Designing a minibinder against a Nioella DNA methyltransferase

The target is a class I SAM-dependent DNA methyltransferase from Nioella.

Target sequence: MARSFLDSTYDLTDPQDVKAHYDKWAASYDAEIMENGYALPRRAAEALASLGLSPDVAILDVGCGTGLSAVAFAKAGFSLFDGVDVSADMMAVAEKRAIYRNLTLTEPGAPLPEGAYDVIAGVGVLGHGAAPPELIDLMVDALKPGMLLLYSLNDKALADPGYASKVAANKARADLVLRLEEHGDHLPGIGLKSTVYVFEKT

Starting binder: SEERKEAIRRLAEAILEEAEEEGYEDIFEVVAGHLSKPPGLTDEDYDELVALLSPEFDEEQREDLRAAINVIKARRR

Modelled complex:
Amino acid sequence: MARSFLDSTYDLTDPQDVKAHYDKWAASYDAEIMENGYALPRRAAEALASLGLSPDVAILDVGCGTGLSAVAFAKAGFSLFDGVDVSADMMAVAEKRAIYRNLTLTEPGAPLPEGAYDVIAGVGVLGHGAAPPELIDLMVDALKPGMLLLYSLNDKALADPGYASKVAANKARADLVLRLEEHGDHLPGIGLKSTVYVFEKT
Amino acid sequence: SEERKEAIRRLAEAILEEAEEEGYEDIFEVVAGHLSKPPGLTDEDYDELVALLSPEFDEEQREDLRAAINVIKARRR
Repeated sequence: MARSFLDSTYDLTDPQDVKAHYDKWAASYDAEIMENGYALPRRAAEALASLGLSPDVAILDVGCGTGLSAVAFAKAGFSLFDGVDVSADMMAVAEKRAIYRNLTLTEPGAPLPEGAYDVIAGVGVLGHGAAPPELIDLMVDALKPGMLLLYSLNDKALADPGYASKVAANKARADLVLRLEEHGDHLPGIGLKSTVYVFEKT
Repeated sequence: SEERKEAIRRLAEAILEEAEEEGYEDIFEVVAGHLSKPPGLTDEDYDELVALLSPEFDEEQREDLRAAINVIKARRR
């Protein structure tokens, strides 16, 4: 019996294996995760909307994949999105959605544009079988005062000290204010939950 | 003009035909896909399109329609 792409995601550790995995998954990704009740994009969009931002803010969607998070942000009233991802095949699906202004293929570990956005969002991009904890540092490094950083970590990732220590470090920084921390459904079909964090750079 | 109104009616019909083929499940994507093609519509054209489509959609689908229009207008700036 062939394993699903979702089943094998959490075994991945090498960034290039991650990229190859998502390239192969791109054709069926939306169907598989929606079958499992993927709740994170809506939760992230509601979290951001709850903060009273102008609908005109520019959002960088880091690890945009097929674009599900931008769809959720659009339904929450936001309209201006750029996306970056390492998987060309995932981004080809996102391009067909006609939602992003710019889509940029990037390499794992590449720095993000500093100060170019109002919000940097890493929705469902961090964790085992996805981006490593160091992506949190790259997103923080791209912030200037007044910007928001949203990222999520599922419970498997939060059990890993590598990710947990990055969250603790961000909470301890004098120049980041935690605006929101919400635990909730991620993929209820497999019993997975996640936490959404929103920080403001001061 | 009557020619523009007829063109907008044909666009609305094309959107509804695809929406029916997709089971009315991905209204945002259906609308955005149609509106991303040829040069942009005027605000009057968007208003007419909304007027034609809104009776055929429920409230969630109308929200998806408005969201798609807003995104298409924003990315053309």

All structures and outcomes here are computed predictions, untested by experiment.

1. Binder E29, in helix 2, forms a salt bridge with target R97. What does E29M do? Prediction: The variant underperforms the starting design in silico. M29 rests against R97, and binder R75 loses contact with target R101. Here, nonpolar packing probably cannot replace the charge pair.

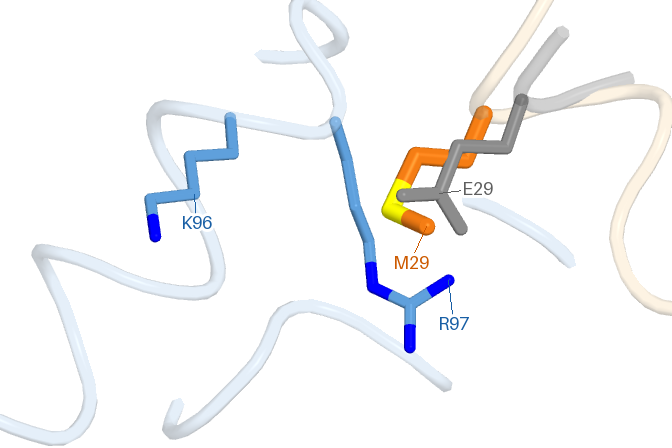
E29M beside target K96 and R97, with the old side chain gray, the new one orange and target residues blue. In every panel, a dashed line is a polar contact in that particular model; the text follows the consensus of the predictions, so the two can differ.

2. Besides the E29 bridge, binder S36 (helix 2) grazes target A98. In helix 4, D64 pairs with target K75, while R75 touches target A98 and R101 and hydrogen-bonds to the A98 backbone. How does E29P+S36N+D64G+R75M fare? Prediction: It is less likely to bind, by the model, and has no reliable placement. Lost polar contacts and the helix-weakening proline and glycine may all contribute.

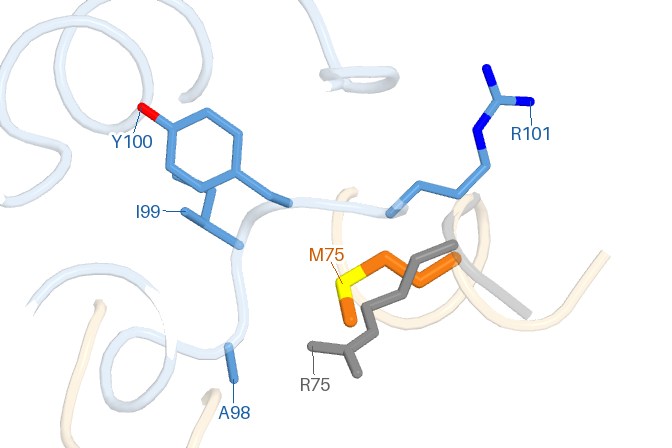
R75M overlaid on the baseline pose, near target A98 through R101.

3. Binder A32, in helix 2, only brushes target R97 and A98. What follows from A32F? Prediction: The variant is predicted to bind better and becomes the baseline. F32 lies against target A98 and I99, plausibly covering nonpolar surface that alanine cannot reach. Binder V71 shifts from target I99 to A74 and F81, and binder R75 leaves target R101.

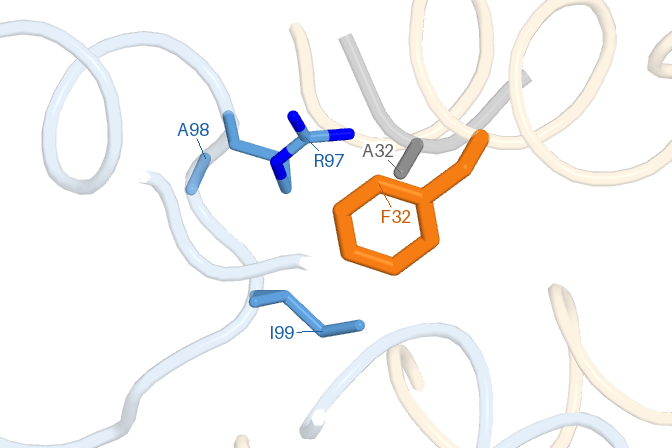
A32F with target R97, A98 and I99.

4. In helix 2, binder F28 contacts target V71, A74, K75 and I99, and F32 covers target A98 and I99. Binder A7 and E13, in helix 1, make no lasting contact. What about A7R+E13L+F28Y+F32G? Prediction: The combination is predicted to be deleterious. Y28 meets target V71, R97 and I99, but G32 scarcely reaches the target. Binder D26 takes over the R97 salt bridge from E29. Losing the F32 ring may be part of the cost.

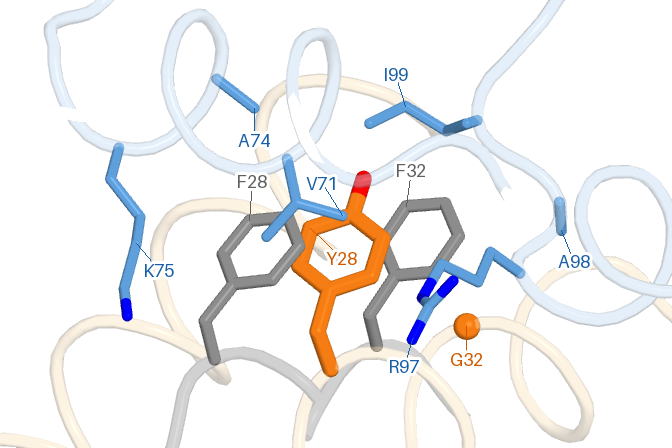
F28Y+F32G with target V71, A74, K75, R97, A98 and I99.

5. How does F28Y alone do, changing the binder ring that sits on target V71, A74, K75 and I99? Prediction: It is predicted to bind far worse, with no dependable pose. The added hydroxyl may be hard to accommodate while binder E29 and F32 are nearby.

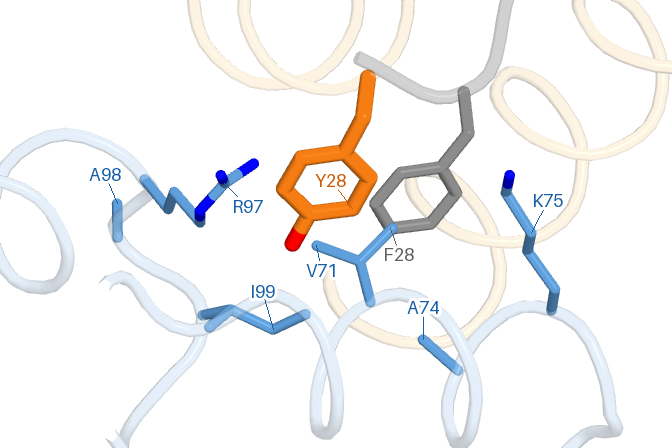
F28Y among target V71, A74, K75, R97 and I99.

6. Binder E29 pairs with target R97, F32 covers target A98 and I99, and R75 bonds to the A98 backbone. Binder A51, in helix 3, has no steady partner. What is the effect of E29M+F32G+A51E+R75L? Prediction: This variant outperforms the baseline in silico and replaces it. M29 lies along target K96 and R97, and L75 against target R101, while G32 makes little contact and E51 none that persists. Binder F28 and V71 lose some packing, but new salt bridges join binder E60 to target K75 and binder D26 to target R97, despite the target's nearby D30. These bridges may outweigh the losses, though no single substitution can take the credit.

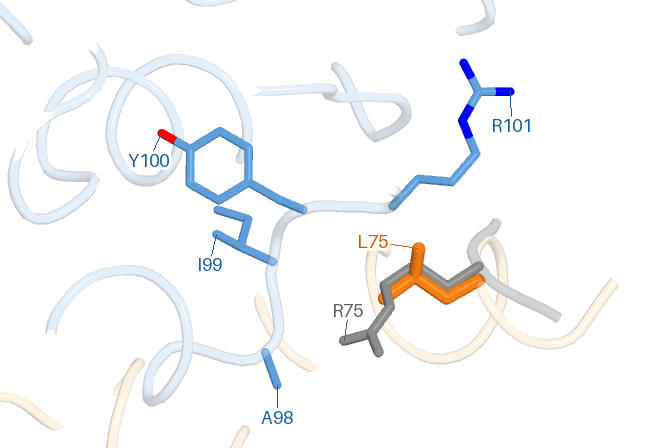
R75L beside target A98 through R101.

7. In helix 4, binder D64 pairs with target K75, N70 skims target G77, F78 and S79, and L75 touches target R101. The binder's loop residue T42 has no stable contact. How does T42S+D64E+N70S+L75R compare? Prediction: It underperforms in silico. R75 regains the hydrogen bond to target A98, but neither E64 nor binder E60 pairs with K75. Keeping the charge at position 64 may not suffice if the reach changes.

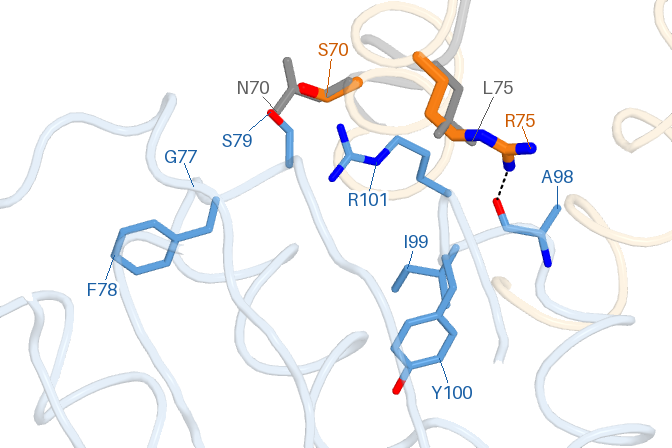
N70S+L75R with target G77 through S79 and A98 through R101.

8. Binder V71, in helix 4, nestles against target S79 and I99, while its neighbours N70, I72 and A74 touch the target only lightly. What happens with N70T+V71E+I72L+A74V? Prediction: The set is predicted to be severely damaging, and the binder cannot be placed with confidence. A charge beside nonpolar I99 is a plausible cause, although V71E is not tested alone.

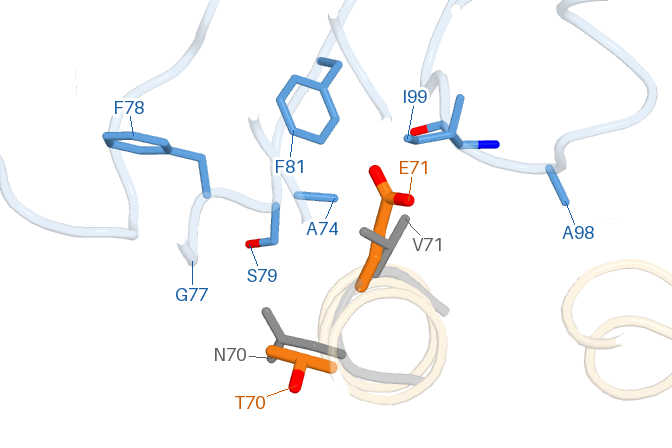
N70T+V71E overlaid on the baseline pose, near target A74, S79, F81 and I99.

9. Binder F28 now rests on target V71, A74 and I99. What does F28Y do in this setting? Prediction: The substitution is predicted to be beneficial and is carried forward. Y28 keeps target V71 and I99 and trades A74 for R97. Since the same change was strongly unfavorable in variant 5, context evidently matters. Binder M29 and G32 may leave room for tyrosine to settle against the arginine.

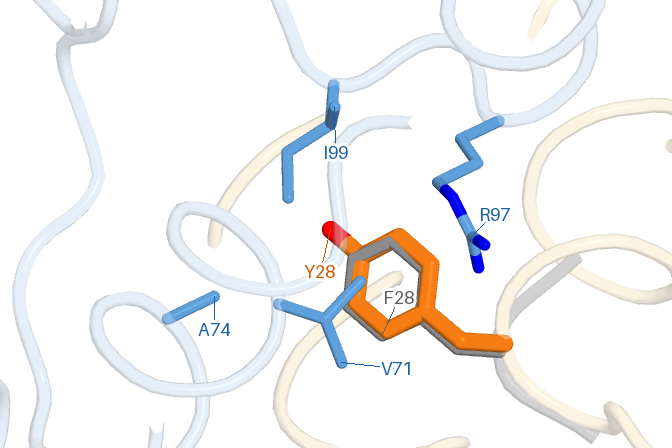
F28Y with target V71, A74, R97 and I99.

10. Binder R4, in helix 1, makes no persistent contact with the target. What comes of R4E? Prediction: By the model, the variant is far less likely to bind. E4 also has no steady partner, and binder M29 gains contact with target V93. The contacts do not explain the drop.

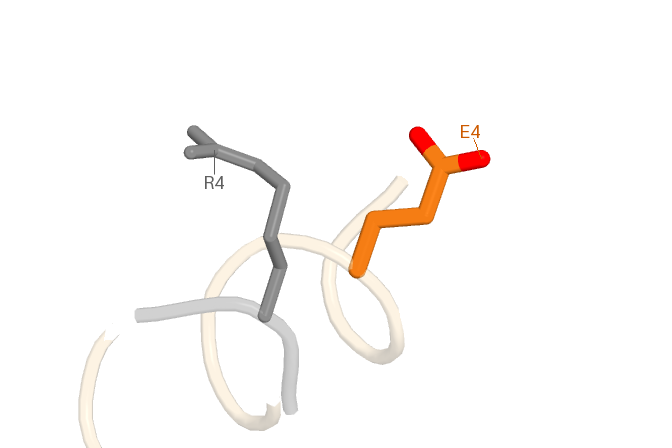
R4E, with no target residue close enough to draw.

11. Binder Y28 touches target V71, R97 and I99, E60 and D64 pair with target K75, and L75 meets target R101. How does Y28F+E60L+D64M+L75K fare? Prediction: It is predicted to bind much worse, and no trustworthy pose emerges. Likely contributors are the removal of both acidic partners of K75 and a new positive charge beside R101.

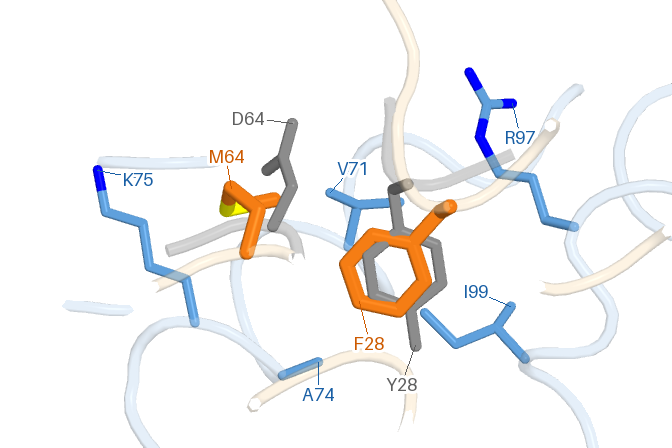
Y28F+D64M with target V71, A74, K75, R97 and I99.

12. What if Y28H changes the binder ring lying against target V71, R97 and I99? Prediction: The variant underperforms badly in silico, with its placement uncertain. Histidine is smaller and more polar, and probably covers the valine and isoleucine poorly.

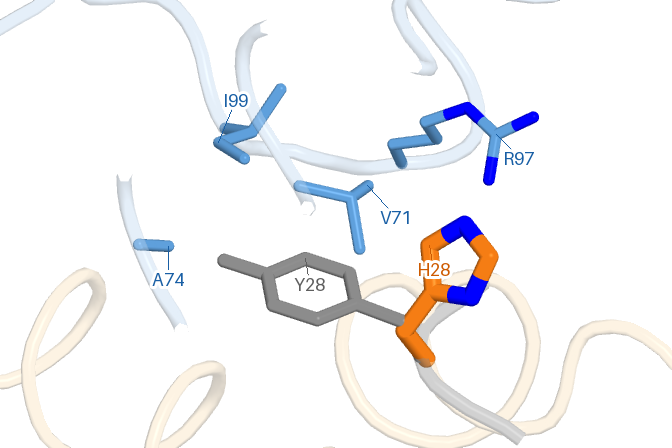
Y28H overlaid on the baseline pose, with target V71, A74, R97 and I99.

13. Binder D26, in a loop, pairs with target R97 but sits near the like-charged target D30. What does D26Q do? Prediction: It is predicted to be strongly deleterious, leaving no reliable pose. The attraction to R97 seems to matter more than any repulsion from D30.

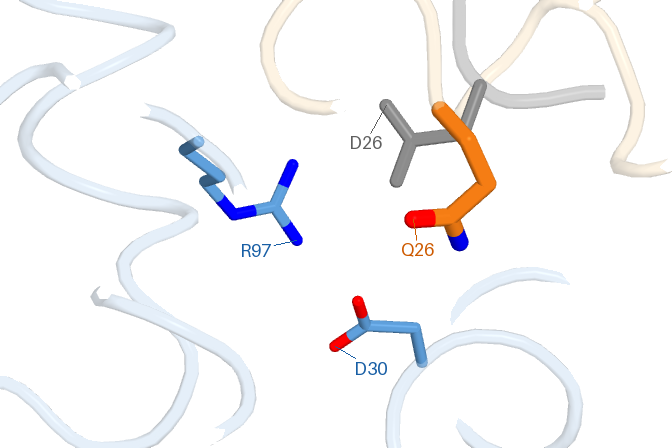
D26Q overlaid on the baseline pose, beside target D30 and R97.

14. Binder P39 lies in a loop without lasting target contact. How does P39E compare? Prediction: The change is predicted to be neutral, and the baseline stays. Binder Y28 picks up target A74, but E39 finds no steady partner, which may explain the tolerance.

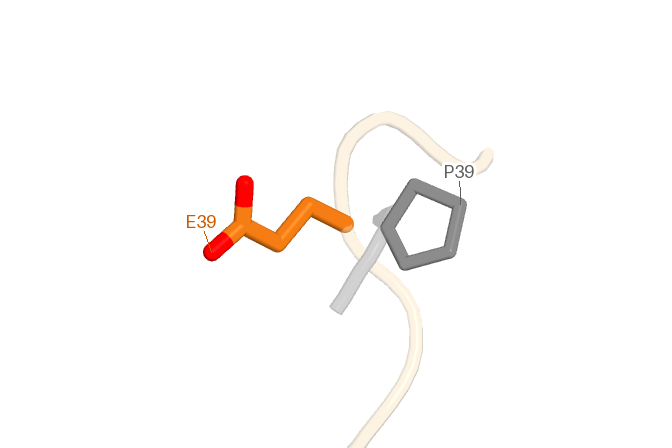
P39E, with no target residue within drawing range.

15. Binder D26 pairs with target R97, and G33 (helix 2) grazes target K96. Binder N70 skims target G77 through S79, and binder V71 rests on target S79 and I99. What about D26L+G33P+N70D+V71L? Prediction: The model finds it much less likely to bind and gives no convincing placement. The missing salt bridge, a proline within a helix and extra bulk at position 71 could each contribute.

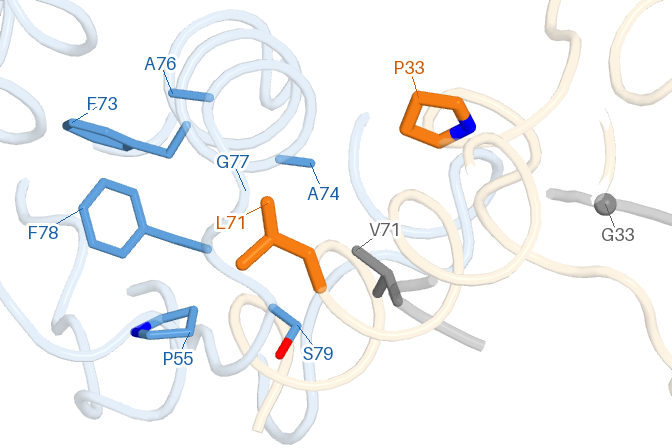
G33P+V71L overlaid on the baseline pose, near target F73, A74, G77, F78 and S79.

16. Binder E25, in the loop beside D26, has no consistent target contact. What is the effect of E25L? Prediction: It is predicted to be highly damaging. L25 makes no consistent contact either, so the interface offers no explanation. A change in loop shape or overall charge is possible.

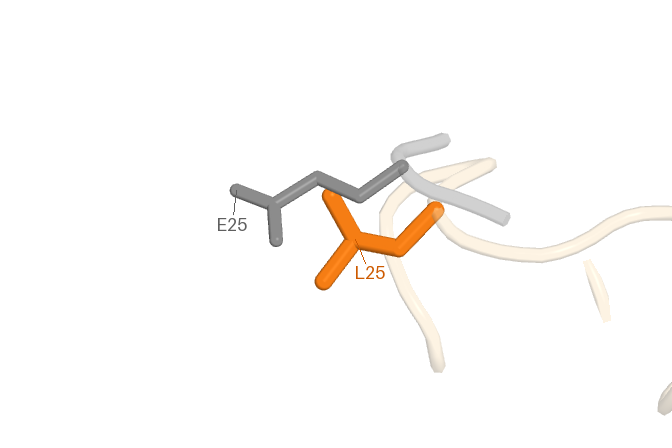
E25L, with no target residue near enough to show.

The best design is variant 9, which carries F28Y+E29M+A32G+A51E+R75L relative to the start and is predicted to bind far better than it.

Final binder: SEERKEAIRRLAEAILEEAEEEGYEDIYMVVGGHLSKPPGLTDEDYDELVELLSPEFDEEQREDLRAAINVIKALRR

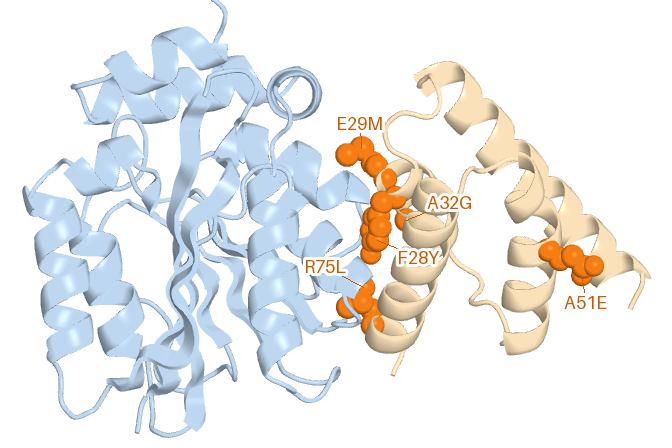
The whole final complex, with the target pale blue, the binder pale orange and side chains that differ from the start as orange spheres.

The predictions favor a binder that combines nonpolar packing with acidic partners for the target's basic residues. Binder D26 pairs with target R97, and binder E60 and D64 with target K75. Position 28 needs a large aromatic ring over target V71 and I99, with tyrosine preferred only in the background containing M29, G32, E51 and L75. Compact binder residues complete the patch, A67 against target A74 and K75, and V71 against target S79 and I99. Longer nonpolar side chains lie along basic ones, binder M29 on target K96 and R97 and binder L75 on target R101, although these are favored only as part of a combination.

The predictions disfavor removing the acid at binder position 26 or putting histidine at 28. On the weaker evidence of combined substitutions, they also disfavor altering the acids at 60 and 64, placing a charge at 71 and putting proline in helix 2. Positions outside the interface deserve caution too: P39E is predicted to be tolerated, but R4E and E25L to be highly damaging.